The binder, a 72-residue minibinder with three helices, covers a largely helical surface of Regulator of microtubule dynamics protein 1-like from Aculeata, possibly a single domain of that protein. Exposed hydrophobic side chains run along this surface, bordered by polar and charged ones. All structures and outcomes here are model predictions, so experiments might show something different.

Target sequence: MLTTKLCTISSFTAMGIWGLTKKRGDNEAIITTKEVLIAKADALYEQEQYQEIHDPLINYKDSGDIEIIWRLCRAMYKLSKIVSEVDGKKLIFEAYDLILEALEIKEDNWAPHKWASILLNSKTLYEGVKAQIKESYNIKKHMLVYFMIIY

Starting binder: PRLLRRLRRLRLFFRKMRPFLSIFSENGEELDDDDEEAFQRFWNGFMYDFEDNFPGFTDEDIEEIRRARRAA

Predicted complex (target, then binder):
């Protein structure tokens, strides 16, 4: 039954519940799953374990949660630098599409602008110098918005 | 403290880029081959420094910076 997915990876509640605490919840909401996913992703990123970020978070790419999406995208960026050129290109193009979706959800968050600029630049490296020059204005715009938000 | 140091480094980083960006943002719709090569060398180095020197700021990092500004 769709409404009985108490432990599913498709938790769209404001607060996820980590899988370790499923027994406590009488409601359908996963209370701390989001907070656990984010905290673990941040720790794994510091350990440079990008695959261990990507594999869980890719299941949430359609969640509409920008905090998950941008962390997934930066992990995909880092992975692209250590896998084959073909796989890296796929990661970059997919990550760029995902970061644009995050910007559509919330345009005033600093992180999607930072990673949009990085990912767009990486995308243009595959497309060539003329594409990079052409897109440099958009890359600059994202950087400036990022700077204005944190500054 | 560490966040404020990172913010100052970010300001210095964008200050270095600012003159280069104004060249392309106002008039540089077409570049010759030498200008394309100069652009690519600068831009690739700049983007490499940007990604490596500015890991993701968390929401907590941003809030700490904003809180420090209000206190000043």
């Amino acid at each position: 039954m769709l409404t009985t997915k108490l432990c599913t990876i498709s938790s769209f509640t404001a607060m996820g519940i980590w899988g370790l605490t499923k027994k406590r919840g009488d409601n359908e909401a996963i209370i701390t799953t989001k907070e656990v996913l984010i905290a673990k992703a941040d720790a794994l990123y510091e350990q440079e374990q990008y695959q261990e970020i990507h594999d869980p978070l890719i299941n949430y790419k359609d969640s509409g949660d920008i905090e998950i999406i941008w962390r997934l995208c930066r992990a995909m960026y880092k992975l692209s630098k250590i896998v084959s050129e073909v796989d890296g290109k796929k990661l970059i193009f997919e990550a760029y599409d995902l970061i644009l979706e995050a910007l559509e959800i919330k345009e005033d968050n600093w992180a999607p602008h930072k990673w949009a600029s990085i990912l767009l630049n990486s995308k243009t490296l595959y497309e060539g110098v003329k594409a990079q020059i052409k897109e440099s204005y958009n890359i600059k715009k994202h950087m400036l918005v990022y700077f204005m938000i944190i500054y | 403290p560490r966040l404020l140091r990172r913010l100052r480094r970010l300001r210095l980083f964008f200050r270095k880029m600012r003159p280069f960006l104004s060249i392309f943002s106002e008039n540089g719709e077409e570049l010759d081959d030498d200008d394309e090569e100069a652009f690519q060398r600068f831009w690739n180095g700049f983007m490499y420094d940007f990604e490596d020197n500015f890991p993701g700021f968390t929401d907590e990092d941003i809030e700490e910076i904003r809180r420090a500004r209000r206190a000043a």

Every mutation is in the binder. Each trial is built on and compared with the reference, the best design up to that point.

## Trial 1

The predicted effect of L10M+Q40I+R69F on binding, judged against the starting design, is a reduction. In that design, Leu10 in helix 1 rests on target Phe147 and Ile150, Gln40 in helix 2 meets target Val129, and Arg69 in helix 3 hydrogen-bonds to the target's C-terminal backbone. Phenylalanine cannot supply those bonds, but the variant has no reliable pose, and the three effects cannot be separated.

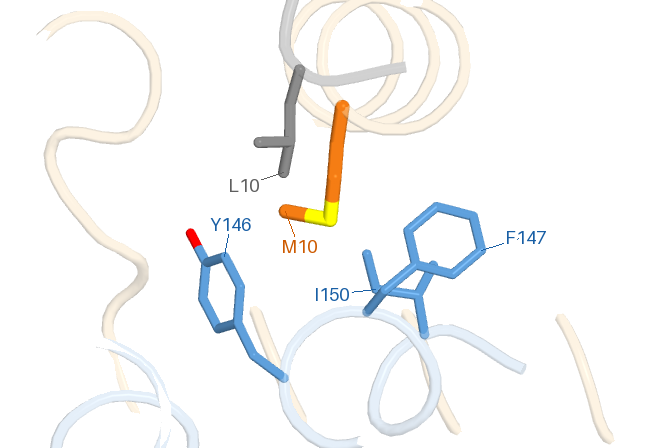
L10M near target Tyr146, Phe147 and Ile150, with the old side chain gray, the new one orange and target residues blue. Each close-up shows one of several predicted models, with close polar atoms joined by dashes; the text goes by what most predictions agree on, which may be fewer bonds.

## Trial 2

G56D is predicted to strengthen binding greatly. The loop glycine has no steady contact, whereas aspartate forms salt bridges with target Arg74 and Lys114, lies against target Trp110 and Trp115, and hydrogen-bonds to the latter. A short acidic side chain appears well matched to this basic, aromatic site. The variant becomes the reference.

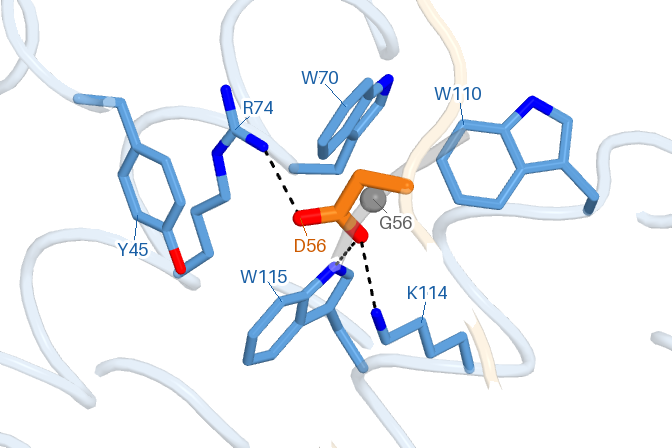
G56D with target Arg74, Trp110, Lys114 and Trp115.

## Trial 3

L3Y+E26P+M47E versus the reference gives a large predicted advantage to the reference. Leu3 and Glu26 have no steady partners, but Met47 in helix 2 nestles among target Asn121, Ile139 and Met143. Placing a charge there is a plausible cause, although the variant cannot be positioned confidently enough to check.

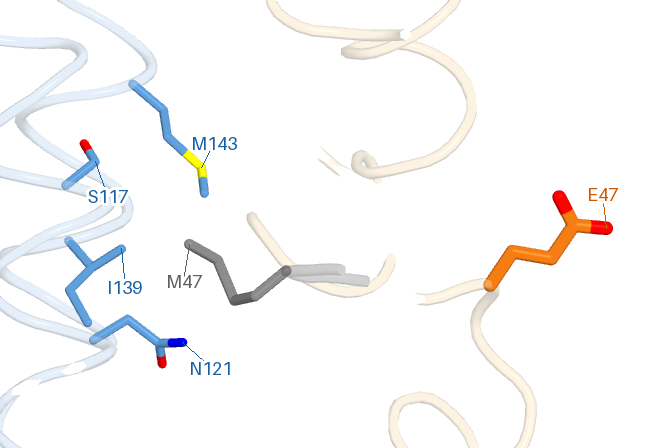
M47E, overlaid on the earlier pose, with target Asn121, Ile139 and Met143.

## Trial 4

The computed effect of F14L+L31F+W43M is weaker binding. Leu14 keeps phenylalanine's contact with target Phe147, and Phe31 keeps leucine's with target Ile133. In helix 2, Met43 still reaches target Gln132 and Ile139, but loses tryptophan's contact with target Ser136 and its hydrogen bond to target Asn121. No single mutation can be blamed.

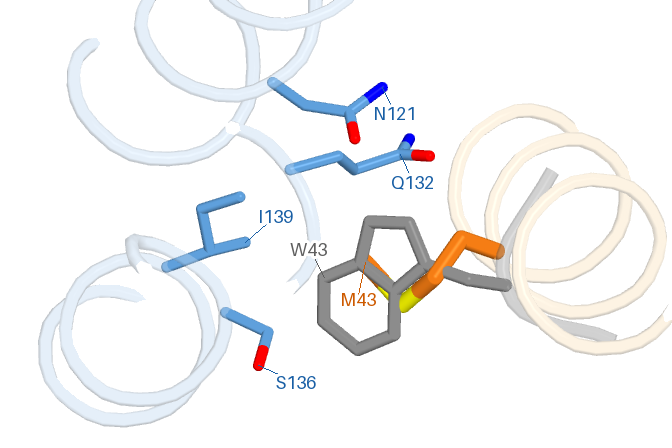
W43M with target Asn121, Gln132, Ser136 and Ile139.

## Trial 5

L3Y alone weakens binding in the model. Neither side chain at this helix 1 position touches the target steadily, and binder Arg11 even gains a hydrogen bond to target Tyr151. The contacts leave the decline unexplained.

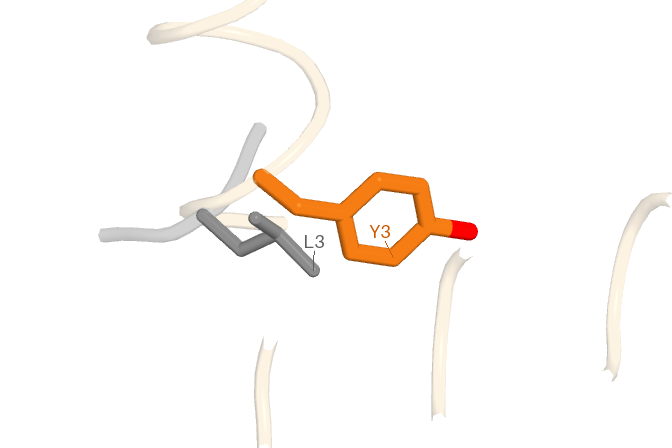
L3Y, with no target residue close enough to draw.

## Trial 6

Between L21D+F24E+R69W and the reference, predicted binding favors the reference by far. Leu21 lies against target Lys140 and Leu144, Phe24 also meets that lysine, and Arg69 hydrogen-bonds to the backbone of target Ile149 through Tyr151. Acids might seem suited to a lysine, but they probably give up hydrophobic packing, while tryptophan lacks arginine's flexible donor group. No dependable pose emerges to test either idea.

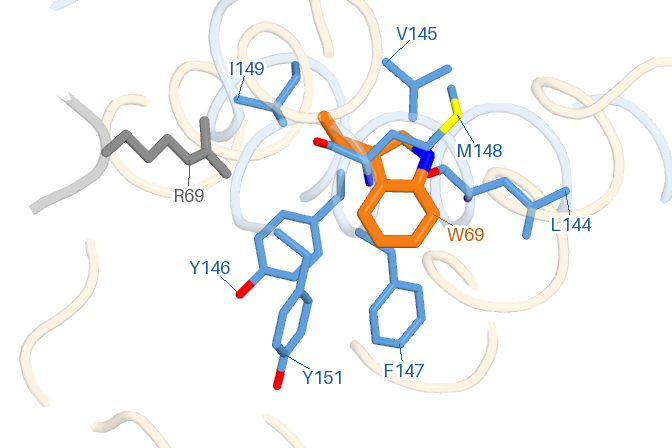
R69W, overlaid on the earlier pose, near target Met148, Ile149 and Tyr151.

## Trial 7

The effect of F46H on modelled binding is a reduction. Phe46 in helix 2 presses on target Met143, while histidine finds no steady partner. Neighboring binder Met47 also loses target Asn121 and Ile139. The smaller, more polar ring seems a poor fit for this hydrophobic patch.

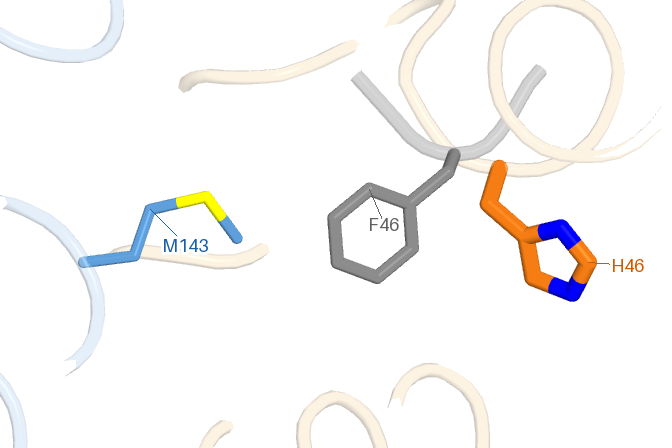
F46H beside target Met143.

## Trial 8

E29S is expected to leave binding about as it is. This loop glutamate only grazes target Ile133, and serine makes no lasting contact, so there appears to be little to lose. The reference stays.

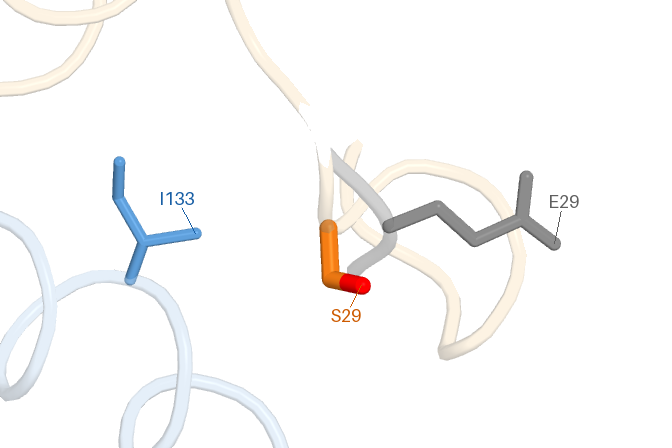
E29S beside target Ile133.

## Trial 9

M47E alone versus the reference leaves the reference far ahead in predicted binding. With methionine gone from target Asn121, Ile139 and Met143, no trustworthy pose remains. A carboxylate is costly to remove from water and probably substitutes poorly here. This mutation could by itself account for trial 3.

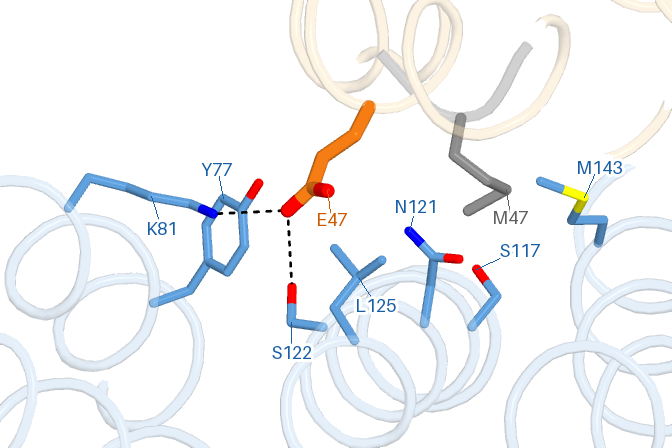
M47E with target Tyr77, Lys81, Asn121 and Met143.

## Trial 10

The predicted effect of L7V+F24E+F57I is a drop in binding. Val7 touches target Tyr151 but lacks Leu7's backbone hydrogen bond to it. Glu24 leaves target Lys140 and merely brushes target Tyr137. Ile57 keeps target Trp110 and Ile150 but loses Tyr146. These losses may add up, though none is isolated.

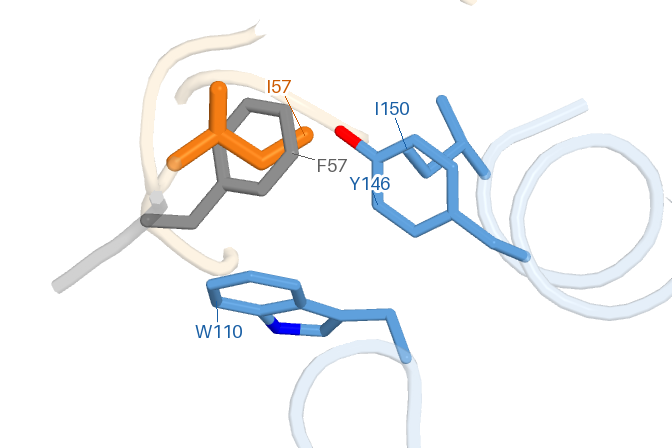
F57I with target Trp110, Tyr146 and Ile150.

## Trial 11

L7A+F24L+F54L weakens predicted binding. Ala7 preserves the backbone bond to target Tyr151. Leu24, however, loses target Lys140, and Leu54 keeps target Lys114 and Tyr146 but no longer reaches Phe147. Both leucines are hydrophobic, which suggests that the size or shape of the loop phenylalanines also matters.

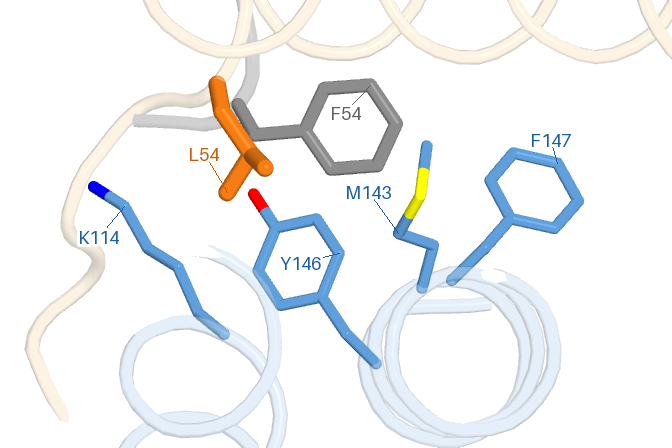
F54L with target Lys114, Tyr146 and Phe147.

## Trial 12

W43H+E51G+F54I versus the reference gives the computed advantage to the reference. His43 retains the hydrogen bond to target Asn121 but loses Ser136 and Ile139. Gly51 forfeits glutamate's hydrogen bond to target Tyr77 and salt bridge with target Lys78, and glycine may also loosen helix 2. Ile54, like leucine before it, misses target Phe147.

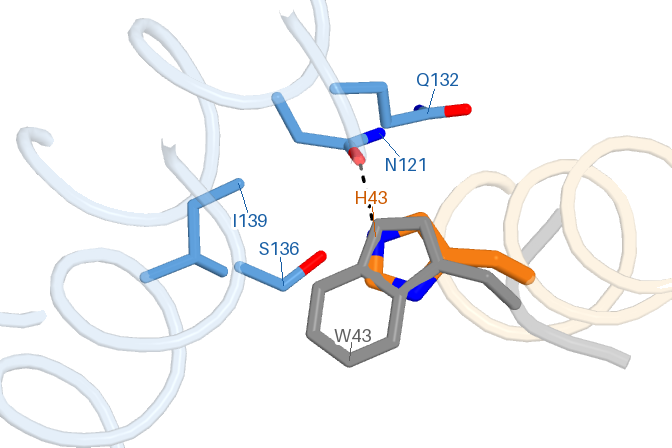
W43H with target Asn121, Gln132, Ser136 and Ile139.

## Trial 13

The modelled effect of L7I+D56L+T58K on binding is a large reduction, and the variant's placement is uncertain. Leu7 bonds through its backbone to target Tyr151, and Thr58 has no steady partner. Given trial 2, D56L is the main suspect, since leucine cannot replace the salt bridges to target Arg74 and Lys114. A new lysine nearby could add repulsion.

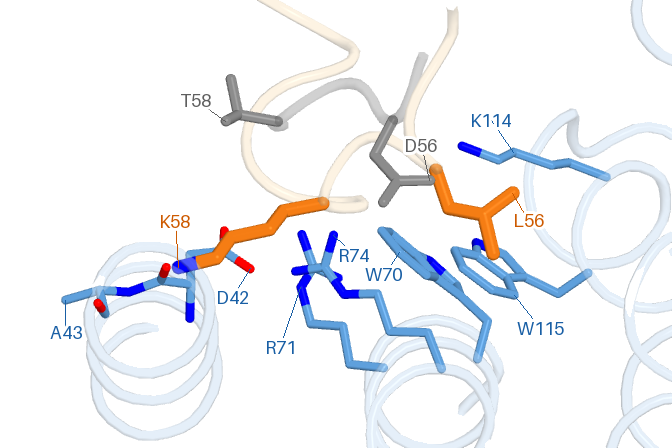
D56L and T58K, overlaid on the earlier pose, near target Arg74, Lys114 and Trp115.

## Trial 14

E26P+W43M+F57P is predicted to strengthen binding. Pro26 meets target Tyr137, where glutamate had no steady contact. Met43 again gives up the hydrogen bond to target Asn121, and Pro57 keeps target Trp110 while losing Tyr146 and Ile150. The prolines may stiffen their loops in useful shapes, but credit cannot be assigned, and both E26P and W43M have appeared in weaker combinations. All three mutations enter the reference.

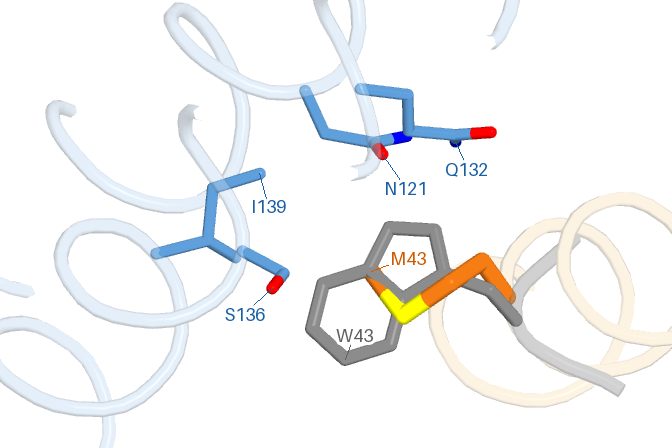
W43M with target Asn121, Gln132, Ser136 and Ile139.

## Trial 15

M47E versus this updated reference gives the predicted advantage to the reference, less sharply than in trial 9. Glu47 now hydrogen-bonds to target Tyr77, Asn121 and the Ser122 backbone, and forms a salt bridge with target Lys81. It abandons methionine's contacts with target Ile118, Ile139 and Met143, and the polar gains apparently do not repay that lost packing.

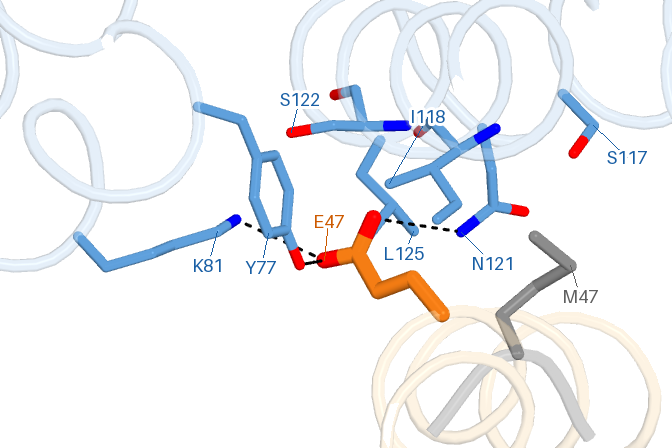
M47E with target Tyr77, Lys81, Ile118, Asn121 and Ser122.

## Trial 16

The effect of R6M on computed binding is an improvement. Arg6 only skims target Tyr151 and Met6 has no steady contact, so direct packing does not explain it. Helix 1 may settle differently: binder Leu3, Leu4 and Leu7 gain target Ile150, Tyr151 and Phe147 respectively, while other contacts along the helix lapse. R6M is carried forward.

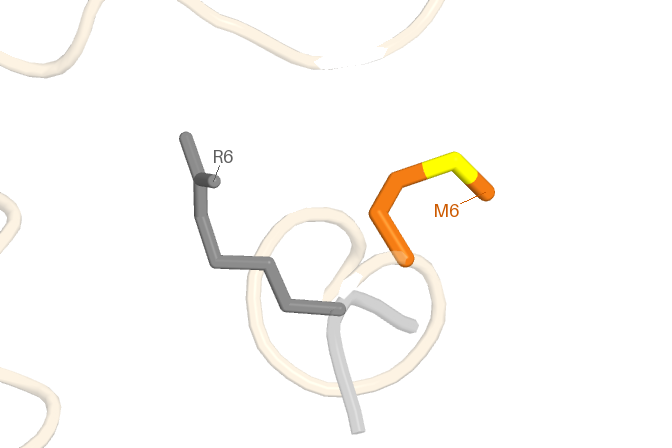
R6M, with the old binder overlaid on the new pose and no target residue close enough to draw.

## Trial 17

L10K+S22P+N44R strengthens binding in the prediction. Lys10 keeps target Phe147 but loses leucine's contacts with target Met143 and Tyr146. Position 22 has no steady partner before or after, and Arg44 drops asparagine's hydrogen bond to target Gln132. The benefit may be indirect, since next to Pro22, binder Ile23 gains a backbone hydrogen bond to target Ser136 and Phe24 settles against that serine. All three are kept, their separate contributions unknown.

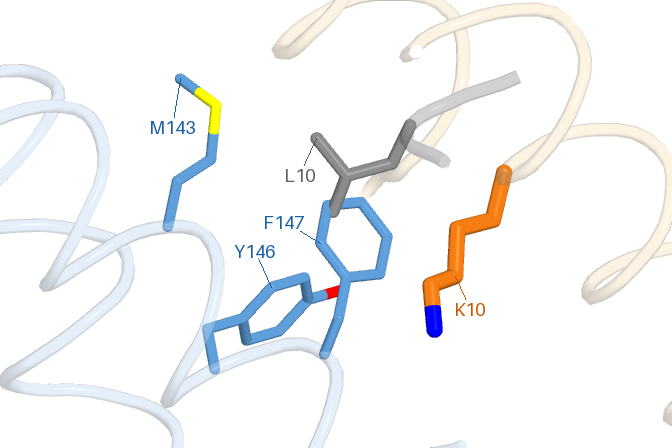
L10K with target Met143, Tyr146 and Phe147.

## The resulting design

The best design is the one from trial 17, carrying R6M+L10K+S22P+E26P+W43M+N44R+G56D+F57P. It has a confidently modelled interface and is predicted to bind far better than the starting design.

Final binder: PRLLRMLRRKRLFFRKMRPFLPIFSPNGEELDDDDEEAFQRFMRGFMYDFEDNFPDPTDEDIEEIRRARRAA

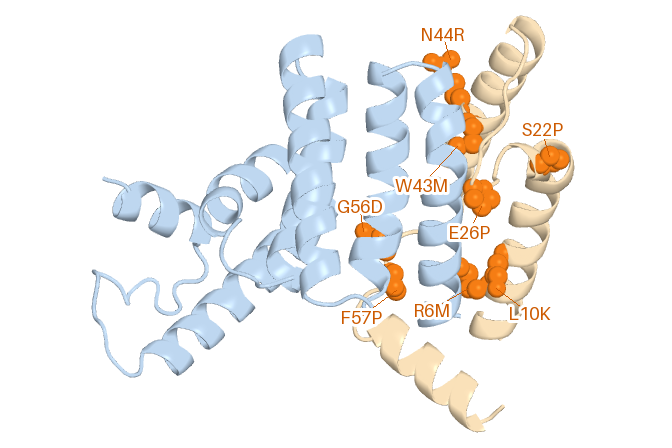
The whole final complex, with the target pale blue, the binder pale orange and side chains that differ from the start as orange spheres.

## What this target wants

The predictions favor a hydrophobic center over target Ile118, Ile139, Met143, Tyr146 and Phe147, supplied by binder Phe14, Phe46, Met47, Phe50 and Phe54. Single mutations support methionine over glutamate at 47 and phenylalanine over histidine at 46. Evidence for keeping Phe54, and Phe24 against target Lys140, comes only from combinations.

At the edge, the clearest predicted gain comes from aspartate at binder position 56, facing target Arg74, Lys114 and Trp115. Binder Glu51 provides a further polar link to target Tyr77. Prolines at binder positions 22, 26 and 57 and methionine at 43 are accommodated in combination, and methionine is favored over arginine at 6.

The models argue against putting charge or polarity into the hydrophobic center, even when new hydrogen bonds result, and against removing the acid at 56. More tentatively, they disfavor shrinking Phe24 or Phe54 and replacing binder Arg69 with an aromatic residue.